# Side-chain requirements of a nanobody against an aminoglycoside phosphotransferase domain

The starting design is a nanobody (VHH) modelled against an aminoglycoside phosphotransferase domain-containing protein from Bacillaceae, which it meets with its binding loops and part of its framework. All structures and effects on binding described here come from computation, not experiment.

Target sequence: MEHKLVIGVGSTAQVIIFSPTEVAKLFHDHISDDFIEHEYTIHKNIIQSGLPVPEVRWGKPIPGKRALIYKKVEGLTLTSILESQPQKALHFLKKMATLQTIVHEKKLSALPSQFDVLKQKIMSVKELNVDDKKRINKRLEELPKSNCLCHGDFHPDNILITKNEAVIIDWCDATSGNRMADLARTLLILRYGGLQDRTSFLNFRTTLYSRKLLAMYYRKSYTRHYQLSSKELESWMVPIAAARLSENLPDVEKKLLLSIIQKGLIRN

Starting nanobody: QLQLVESGGGLVQAGGSLRLSCTASGSTVSMGWFRQGPGKEREFVAYRKLNFGRIYYADSVKGRFTISRDNAKNTLYLQMNSLKSEDTAVYYCAALSVYNPRNFVWGKGTRVTVSS

In silico complex, binder last:
């Protein structure tokens, strides 16, 4: 078998170049056919919503491998732009925040329940004891439900920037739910996502401060399009940090998320 | 031009451990490990996006292999524990450059042999 041009890897699939205009999402063997059909159906519904997402079709580019074929988007991830052109960071964060408000204005049928997904993730966390997980799920149960389209993983690696537009990719985690949960996840990722320990003490503190400013600016940009209560948003931080903690994350990020959770569980 | 240098390969007995290293000569947005066993296709092993994303592991290595990074040394590590004969392969480091993030750059590979 010849080497394939891999351009991405995730928990459910890897992505390869299929043609000059298309990429193939090749699903791992343990992923069910129902999962793949669900992803196709959700993505077709999102296309019909008018959001800037790639076209999708069925296809079988490699014998014995199950796939979805997406239109190839010519562009850089917002992450690449933030790293290579940091002087443009605030401009693109504002564009990203505006785009997220547009997503949250959509209401689509046949999406998984955000509440059910979050509950399952919180219960799976290895770093929390049973009592803390029960307390966190009780807080989640008391939060307001809604039916907004939530991307579920909205951050700079899932935004492609082209000459003409921003394109949102990787909709496999999409749910129907409260926009505050989706915003809270984005803010936690902007502030703490992917952080590594092994820098000098001063360099690490500078990085944390820079991430805090980026998250604050993003929240401000989001609130220009949708007024929110600070109390409401803060009530989502503990459940969302716990759900994020269930994922495969660097140890430094895990420690920061645990601190948020432990402080949030003290009194009240 | 981004360059990737792997090290740490060798011969190890089943049940043993080994740590691979990959040092990048420039800034990357993602790094990972792939492997190619005898008569097999190259397959992903572990992968991470460096700033905002999660860490991904192949099912065959979950719980046994751990990826980590030293940002100061621009080095990605693969800690391989509870090694099995099926883990025998050439291990390749792969990365996407900050400046050209559309094509993986590949290292030359480092050989791991797990003996029974």
């Amino acid at each position: 078998m010849e080497h394939k041009l891999v351009i991405g890897v995730g928990s459910t699939a890897q992505v390869i170049i299929f043609s000059p205009t298309e990429v193939a999402k090749l699903f791992h063997d343990h992923i069910s056919d129902d999962f793949i059909e669900h992803e196709y159906t959700i993505h077709k519904n999102i296309i019909q919503s008018g959001l800037p997402v790639p076209e999708v079709r069925w296809g079988k580019p490699i014998p014995g491998k199950r796939a979805l074929i997406y239109k190839k988007v010519e562009g850089l991830t917002l992450t690449s732009i933030l790293e290579s052109q940091p002087q443009k960071a605030l401009h693109f964060l504002k564009k990203m925040a505006t785009l997220q408000t547009i997503v949250h204005e959509k209401k689509l049928s046949a999406l998984p329940s955000q509440f059910d997904v979050l509950k399952q993730k919180i219960m799976s966390v290895k770093e929390l004891n049973v009592d803390d997980k029960k307390r966190i799920n009780k807080r989640l149960e008391e939060l307001p439900k809604s039916n907004c389209l939530c991307h579920g993983d909205f951050h700079p690696d899932n935004i492609l920037i082209t000459k003409n537009e921003a394109v949102i990719i990787d909709w496999c985690d999409a749910t129907s739910g409260n926009r505050m949960a989706d915003l809270a996840r984005t803010l936690l990722i902007l502030r703490y996502g992917g952080l590594q320990d092994r820098t000098s003490f001063l360099n690490f503190r500078t990085t944390l401060y820079s991430r805090k400013l980026l998250a604050m600016y993003y929240r401000k940009s989001y609130t220009r399009h949708y007024q929110l209560s600070s109390k409401e948003l803060e009530s989502w931080m503990v459940p969302i940090a716990a759900a994020r903690l269930s994922e495969n994350l660097p140890d430094v990020e895990k420690k920061l998320l645990l601190s948020i959770i432990q402080k949030g569980l003290i009194r009240n | 031009q981004l360059q990737l240098v792997e090290s740490g390969g060798g011969l190890v007995q089943a049940g043993g451990s080994l740590r691979l290293s990959c040092t990048a000569s420039g800034s990357t947005v993602s790094m990972g490990w792939f492997r190619q066993g005898p008569g097999k296709e190259r397959e992903f092993v572990a992968y991470r996006k460096l700033n905002f994303g999660r860490i991904y592991y192949a099912d065959s290595v979950k719980g046994r292999f751990t990826i980590s990074r030293d940002n100061a040394k621009n080095t990605l590590y693969l800690q391989m524990n509870s090694l099995k004969s099926e883990d025998t392969a050439v291990y390749y480091c792969a990365a996407l450059s900050v400046y050209n993030p559309r094509n993986f750059v590949w290292g030359k590979g480092t050989r791991v042999t797990v003996s029974s």

Numbering is sequential along each chain and follows no antibody scheme. The binder's second loop, CDR2, lies at the centre of the interface, with Phe52 among largely nonpolar target residues and Arg54 among charged ones. CDR3 reaches from the target helix carrying Ser80 toward the target's N-terminal region. Each variant is built on and compared with the template, the best design so far.

## CDR2 and the neighbouring target helix

The first swap, V29Y, replaces a CDR1 valine that rests against target Ser80. By the model, the variant is far less likely to bind. No reliable pose emerges, so crowding of the helix by the larger ring is only a possible explanation.

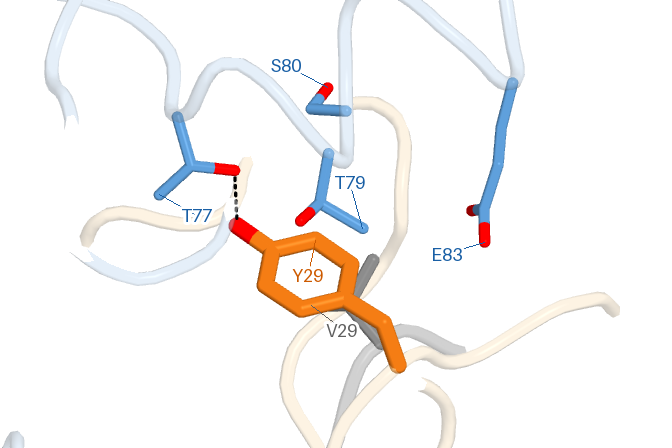
V29Y, with the old side chain in gray, the new one in orange, and target Thr77, Thr79, Ser80 and Glu83 in blue. Only one of the repeated predictions is pictured each time, with dashes for its possible hydrogen bonds; only those that persist from model to model count as bonds in the text.

F52P and V98W come together. Binder Phe52 touches target Thr79, Leu82, Pro156, Ile189, Leu190 and Arg211, while binder Val98 meets target Glu83 and Ser84. The pair is predicted to destabilize the complex severely, leaving its geometry uncertain. Proline removes both a ring and a backbone hydrogen-bond donor, and tryptophan adds bulk; either swap could be responsible.

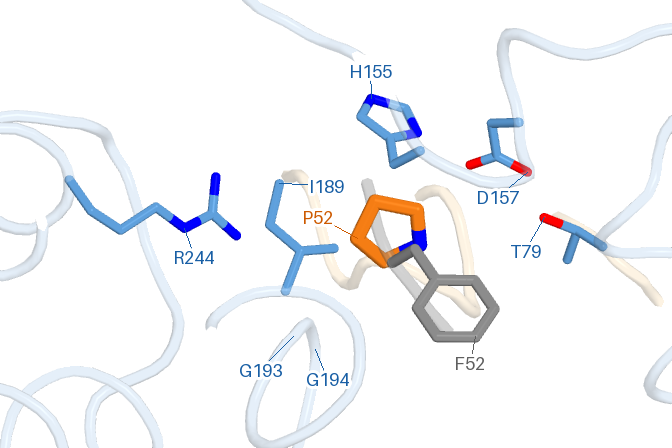
F52P amid target Thr79, His155, Ile189 and Arg244.

Another variant combines V29Q, at the contact with target Ser80, and G53R, where glycine only grazes target Asp157 and Arg244. Much weaker binding is predicted, and the nanobody cannot be placed with confidence. Arginine may not fit where glycine sat, although the two effects cannot be separated.

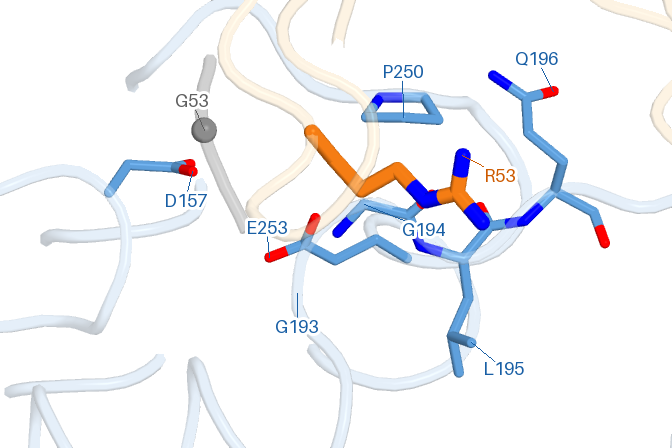
G53R laid onto the earlier pose, near target Asp157, Gly194, Gln196 and Pro250.

K49R exchanges the lysine lying against target Asp157 for another cation. This variant is predicted to bind more weakly. Arginine keeps that contact, but binder Arg48 loses its packing against target Gln196, suggesting that the broader guanidinium group disturbs the loop.

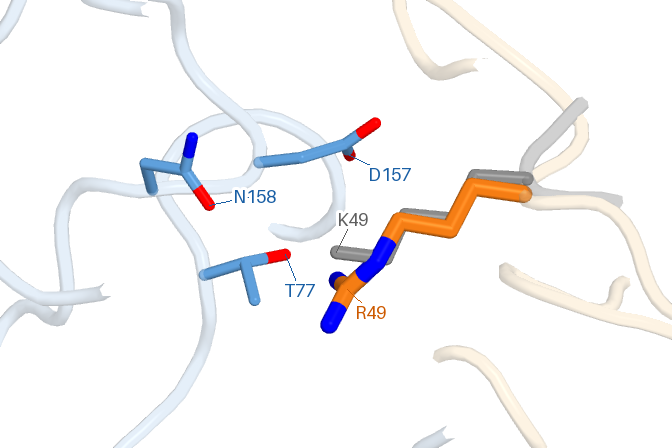
K49R beside target Thr77, Asp157 and Asn158.

N51Y replaces an asparagine that touches target Thr79 and hydrogen-bonds to target Glu83. The swap is predicted to stabilize the complex and enters the template. Tyrosine gives up that hydrogen bond but lies against both residues, keeping the backbone's bond to target Arg211. Covering this helix surface appears to be worth more than the polar contact.

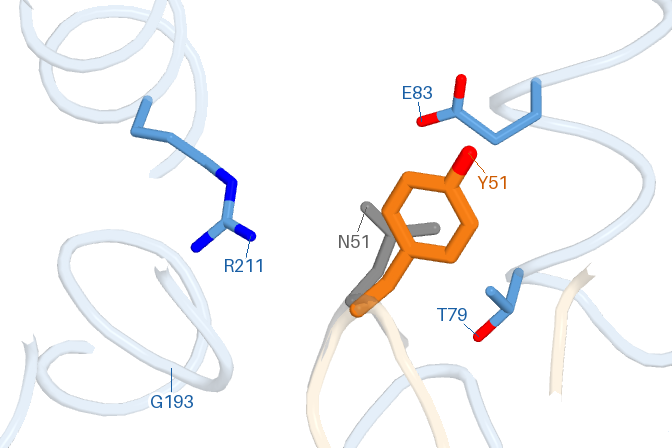
N51Y with target Thr79, Glu83 and Arg211.

Y51F removes the hydroxyl from that ring, and the accompanying I55L reshapes a side chain touching target Asn248 and Pro250. Predicted binding is tighter, and both are carried forward. Binder Phe51 retains the tyrosine's contacts, so the hydroxyl seems dispensable. Binder Leu55 keeps the backbone pairing with target Asn248 and also reaches target Leu249. Better nonpolar fit at either position could explain the gain.

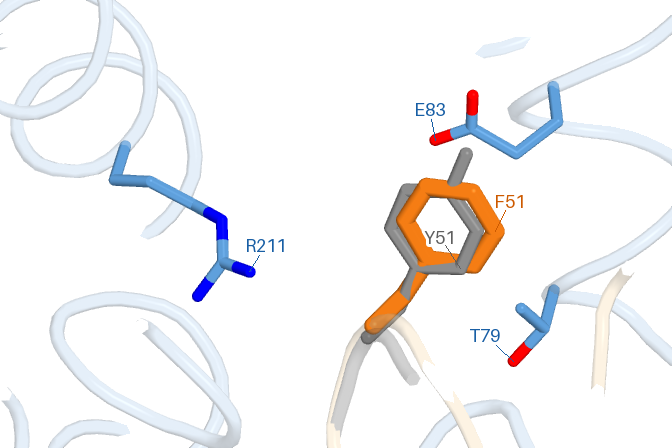
Y51F against target Thr79, Glu83 and Arg211.

F52Q puts an amide in place of the ring lodged among target Leu82, Pro156, Ile189 and Leu190. The model makes this variant less likely to bind. Glutamine lies against target His155 and Asp157 instead. Binder Phe51 takes over part of the vacated pocket but abandons target Glu83 and its bond to target Arg211, which suggests that one ring cannot serve both sites.

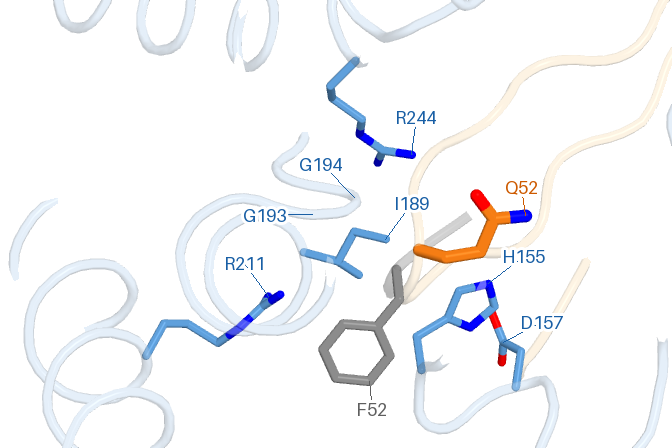
F52Q near target His155, Asp157, Ile189 and Arg211.

## The charged centre of the site

R54G removes an arginine that forms salt bridges with target Asp153 and Glu247 while lying close to target Arg185 and Arg244. Predicted binding is essentially unchanged, and the template keeps arginine. Glycine merely brushes target Asn248. Repulsion from the neighbouring arginines, along with the cost of desolvating a charge, may cancel what the salt bridges provide.

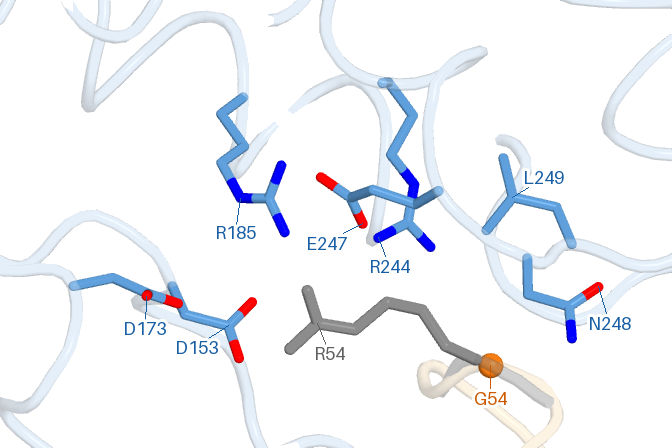
R54G among target Asp153, Arg185, Arg244 and Glu247.

K49D reverses the charge of the lysine touching target Asp157. A large destabilization is predicted, with no dependable pose. Repulsion between carboxylates is the likely cause. Taken with K49R, this suggests that both charge and shape matter here.

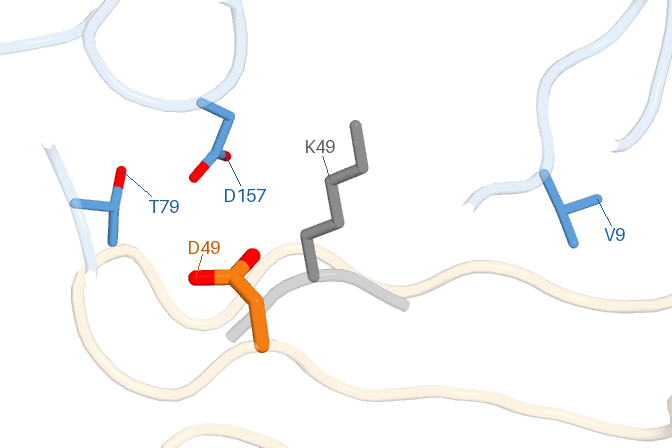
K49D with target Val9, Thr79 and Asp157.

## CDR3 and its target surface

P101E replaces a proline whose only partner is target Leu76. The variant is predicted to bind more tightly and becomes the template. Glutamate preserves that contact and hydrogen-bonds to target Ser80 and to both the backbone and side chain of target Thr77. The carboxylate probably gains by engaging donors that the proline ring cannot.

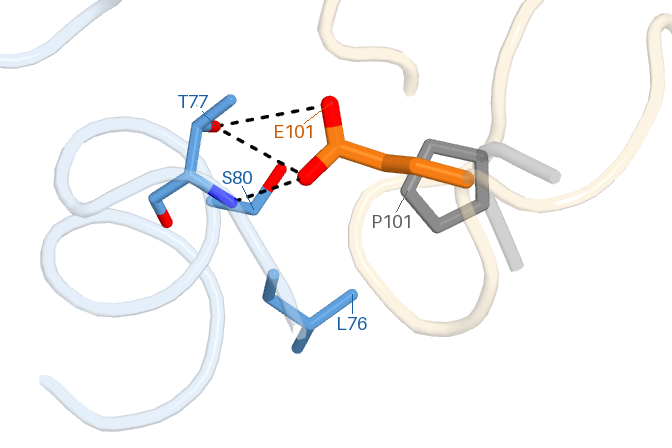
P101E beside target Leu76, Thr77 and Ser80.

V98L lengthens a side chain that now sits on target Ser80 and Ser84. By the model, binding is about as likely as before, so valine stays. Leucine adds contact with target Glu83, and its backbone bonds to target Ser80, while binder Leu55 loses a hydrogen bond to target Asn248. These changes may offset one another.

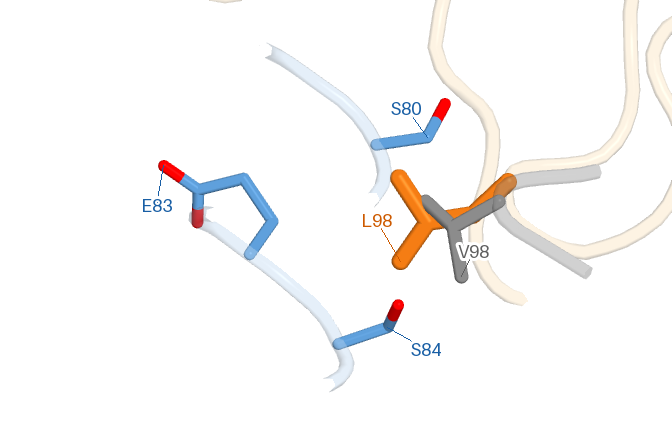
V98L along target Ser80, Glu83 and Ser84.

E101D shortens the carboxylate bonded to target Thr77 and Ser80, and in the same variant F104R replaces the ring covering target Val6 and Ile7. Together they are predicted to weaken binding greatly. The aspartate loses those hydrogen bonds and only skims target Glu74, while the arginine meets target Leu5 and bonds to the backbone of target His3. The loop appears displaced, though this variant alone cannot show which swap is responsible.

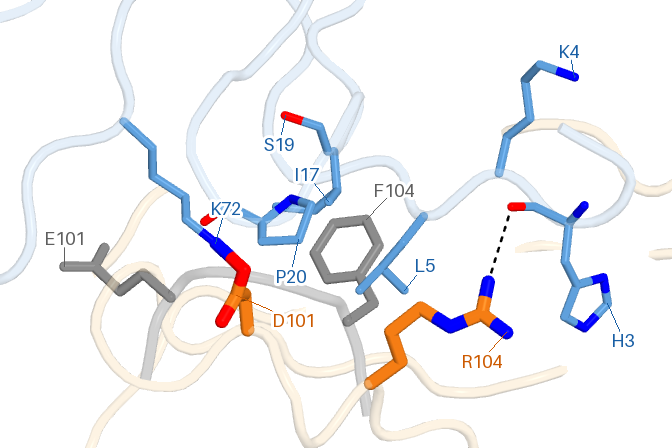
E101D and F104R, with the old binder laid onto the new pose, near target His3, Leu5, Ile17 and Lys72.

N103Y enlarges an asparagine that scarcely reaches target Ile7 and Ile17. The modelled complex is less stable. Tyrosine does settle against target Leu5 and Ile17, so the contacts do not explain the loss.

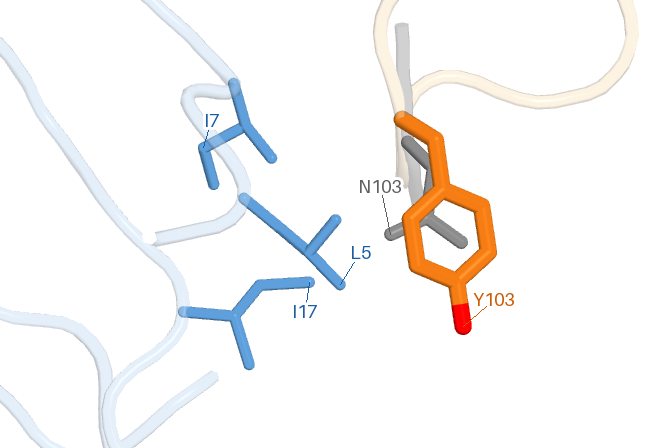
N103Y with target Leu5, Ile7 and Ile17.

E101D next appears alone, again shortening the side chain held by target Thr77 and Ser80. It leaves predicted stability about level, and glutamate is retained. Aspartate makes the same hydrogen bonds, so either length serves. The earlier double variant's loss therefore probably comes from F104R, alone or in combination.

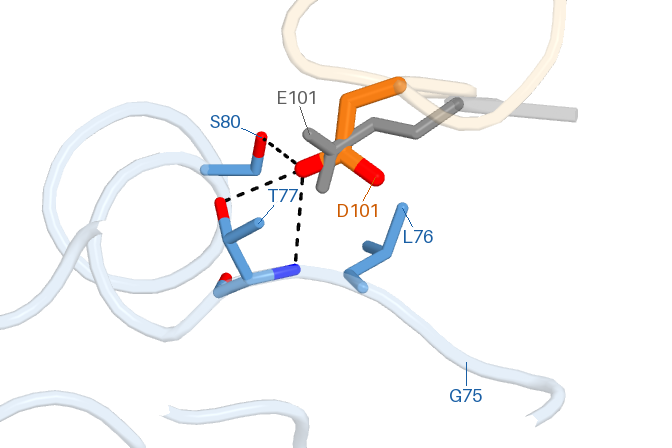
E101D beside target Leu76, Thr77 and Ser80.

## CDR2 and its flanking strands

R48K alters the arginine that hydrogen-bonds to target Gln196 and the backbone of target Gly194. The variant is predicted to bind about as tightly as the template, which stands. Lysine keeps the backbone bond and rests against target Gln196, so either long cationic donor seems adequate.

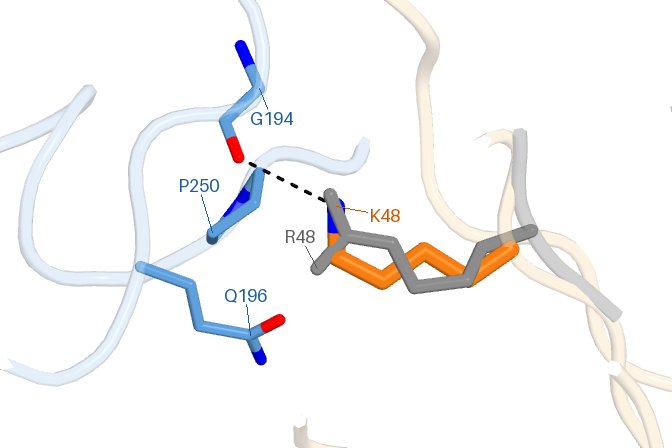
R48K near target Gly194, Gln196 and Pro250.

G53E is paired with Y56H. The glycine lies at the fringe of target Asp157, Gly194 and Pro250, and the tyrosine covers target Val9, Gly10 and Ser11. Binding becomes far less likely in the model. Glutamate touches target His155 but approaches target Asp153 and Asp170, while histidine bonds to target Ser11 and loses target Val9. Charge repulsion is a plausible cause, although the smaller ring may contribute.

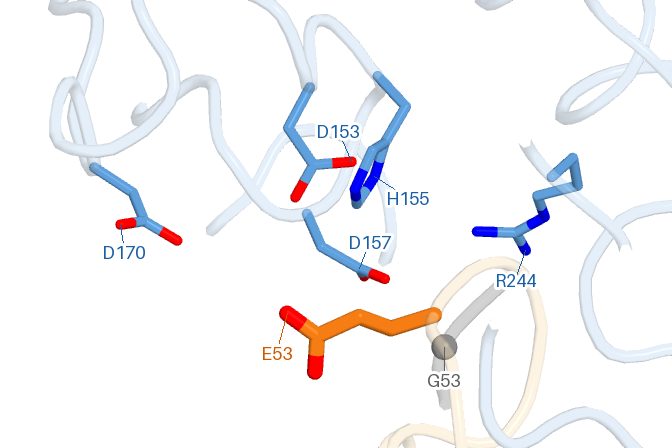
G53E among target Asp153, His155, Asp157 and Asp170.

Y47W widens the aromatic side chain resting on target Val9. No appreciable change in stability is predicted, and tyrosine remains. Tryptophan has the same partner, so its extra surface apparently adds little, despite some new contacts elsewhere.

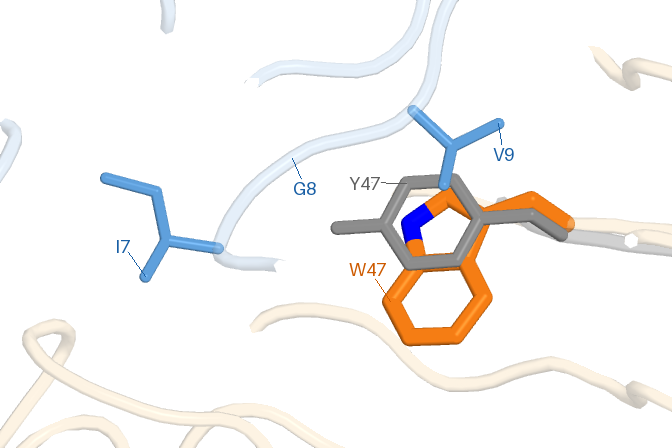
Y47W over target Ile7, Gly8 and Val9.

## The interface as a whole

The best design carries N51F (by way of tyrosine), I55L and P101E. It is predicted to bind far more tightly than the starting nanobody, through a confidently modelled interface.

Final nanobody: QLQLVESGGGLVQAGGSLRLSCTASGSTVSMGWFRQGPGKEREFVAYRKLFFGRLYYADSVKGRFTISRDNAKNTLYLQMNSLKSEDTAVYYCAALSVYNERNFVWGKGTRVTVSS

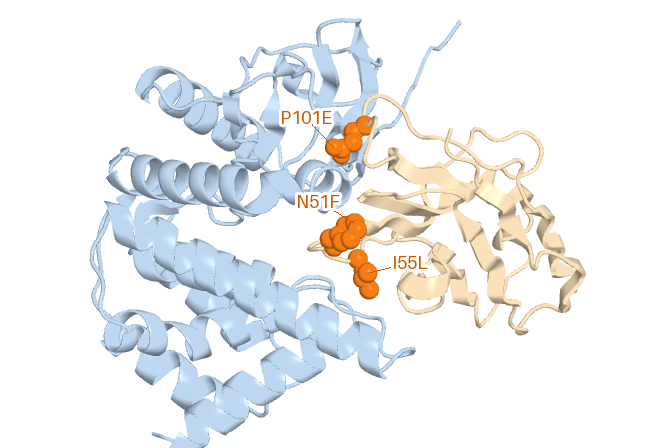
The final complex, with the target in pale blue, the binder in pale orange, and side chains that differ from the start as orange spheres.

The predictions favour adjacent aromatic rings in CDR2: one at position 51 over target Thr79 and Glu83, and one at 52 in the pocket of target Pro156, Ile189 and Leu190. They also favour lysine at binder position 49 beside target Asp157, and a carboxylate of either length at binder position 101 for target Thr77 and Ser80. Binder Leu55, paired with the backbone of target Asn248, and binder Phe104, over target Val6 and Ile7, complete the pattern, though neither position is varied alone.

Binder positions 47, 48, 54 and 98 tolerate the swaps tried without predicted gain. The model disfavours glutamine at 52, arginine or aspartate at 49, and tyrosine at 29 or 103. Glycine is the safest choice at binder position 53, although the evidence comes only from paired swaps, and acidic side chains are best kept away from the target's cluster of Asp153, Asp157 and Asp170.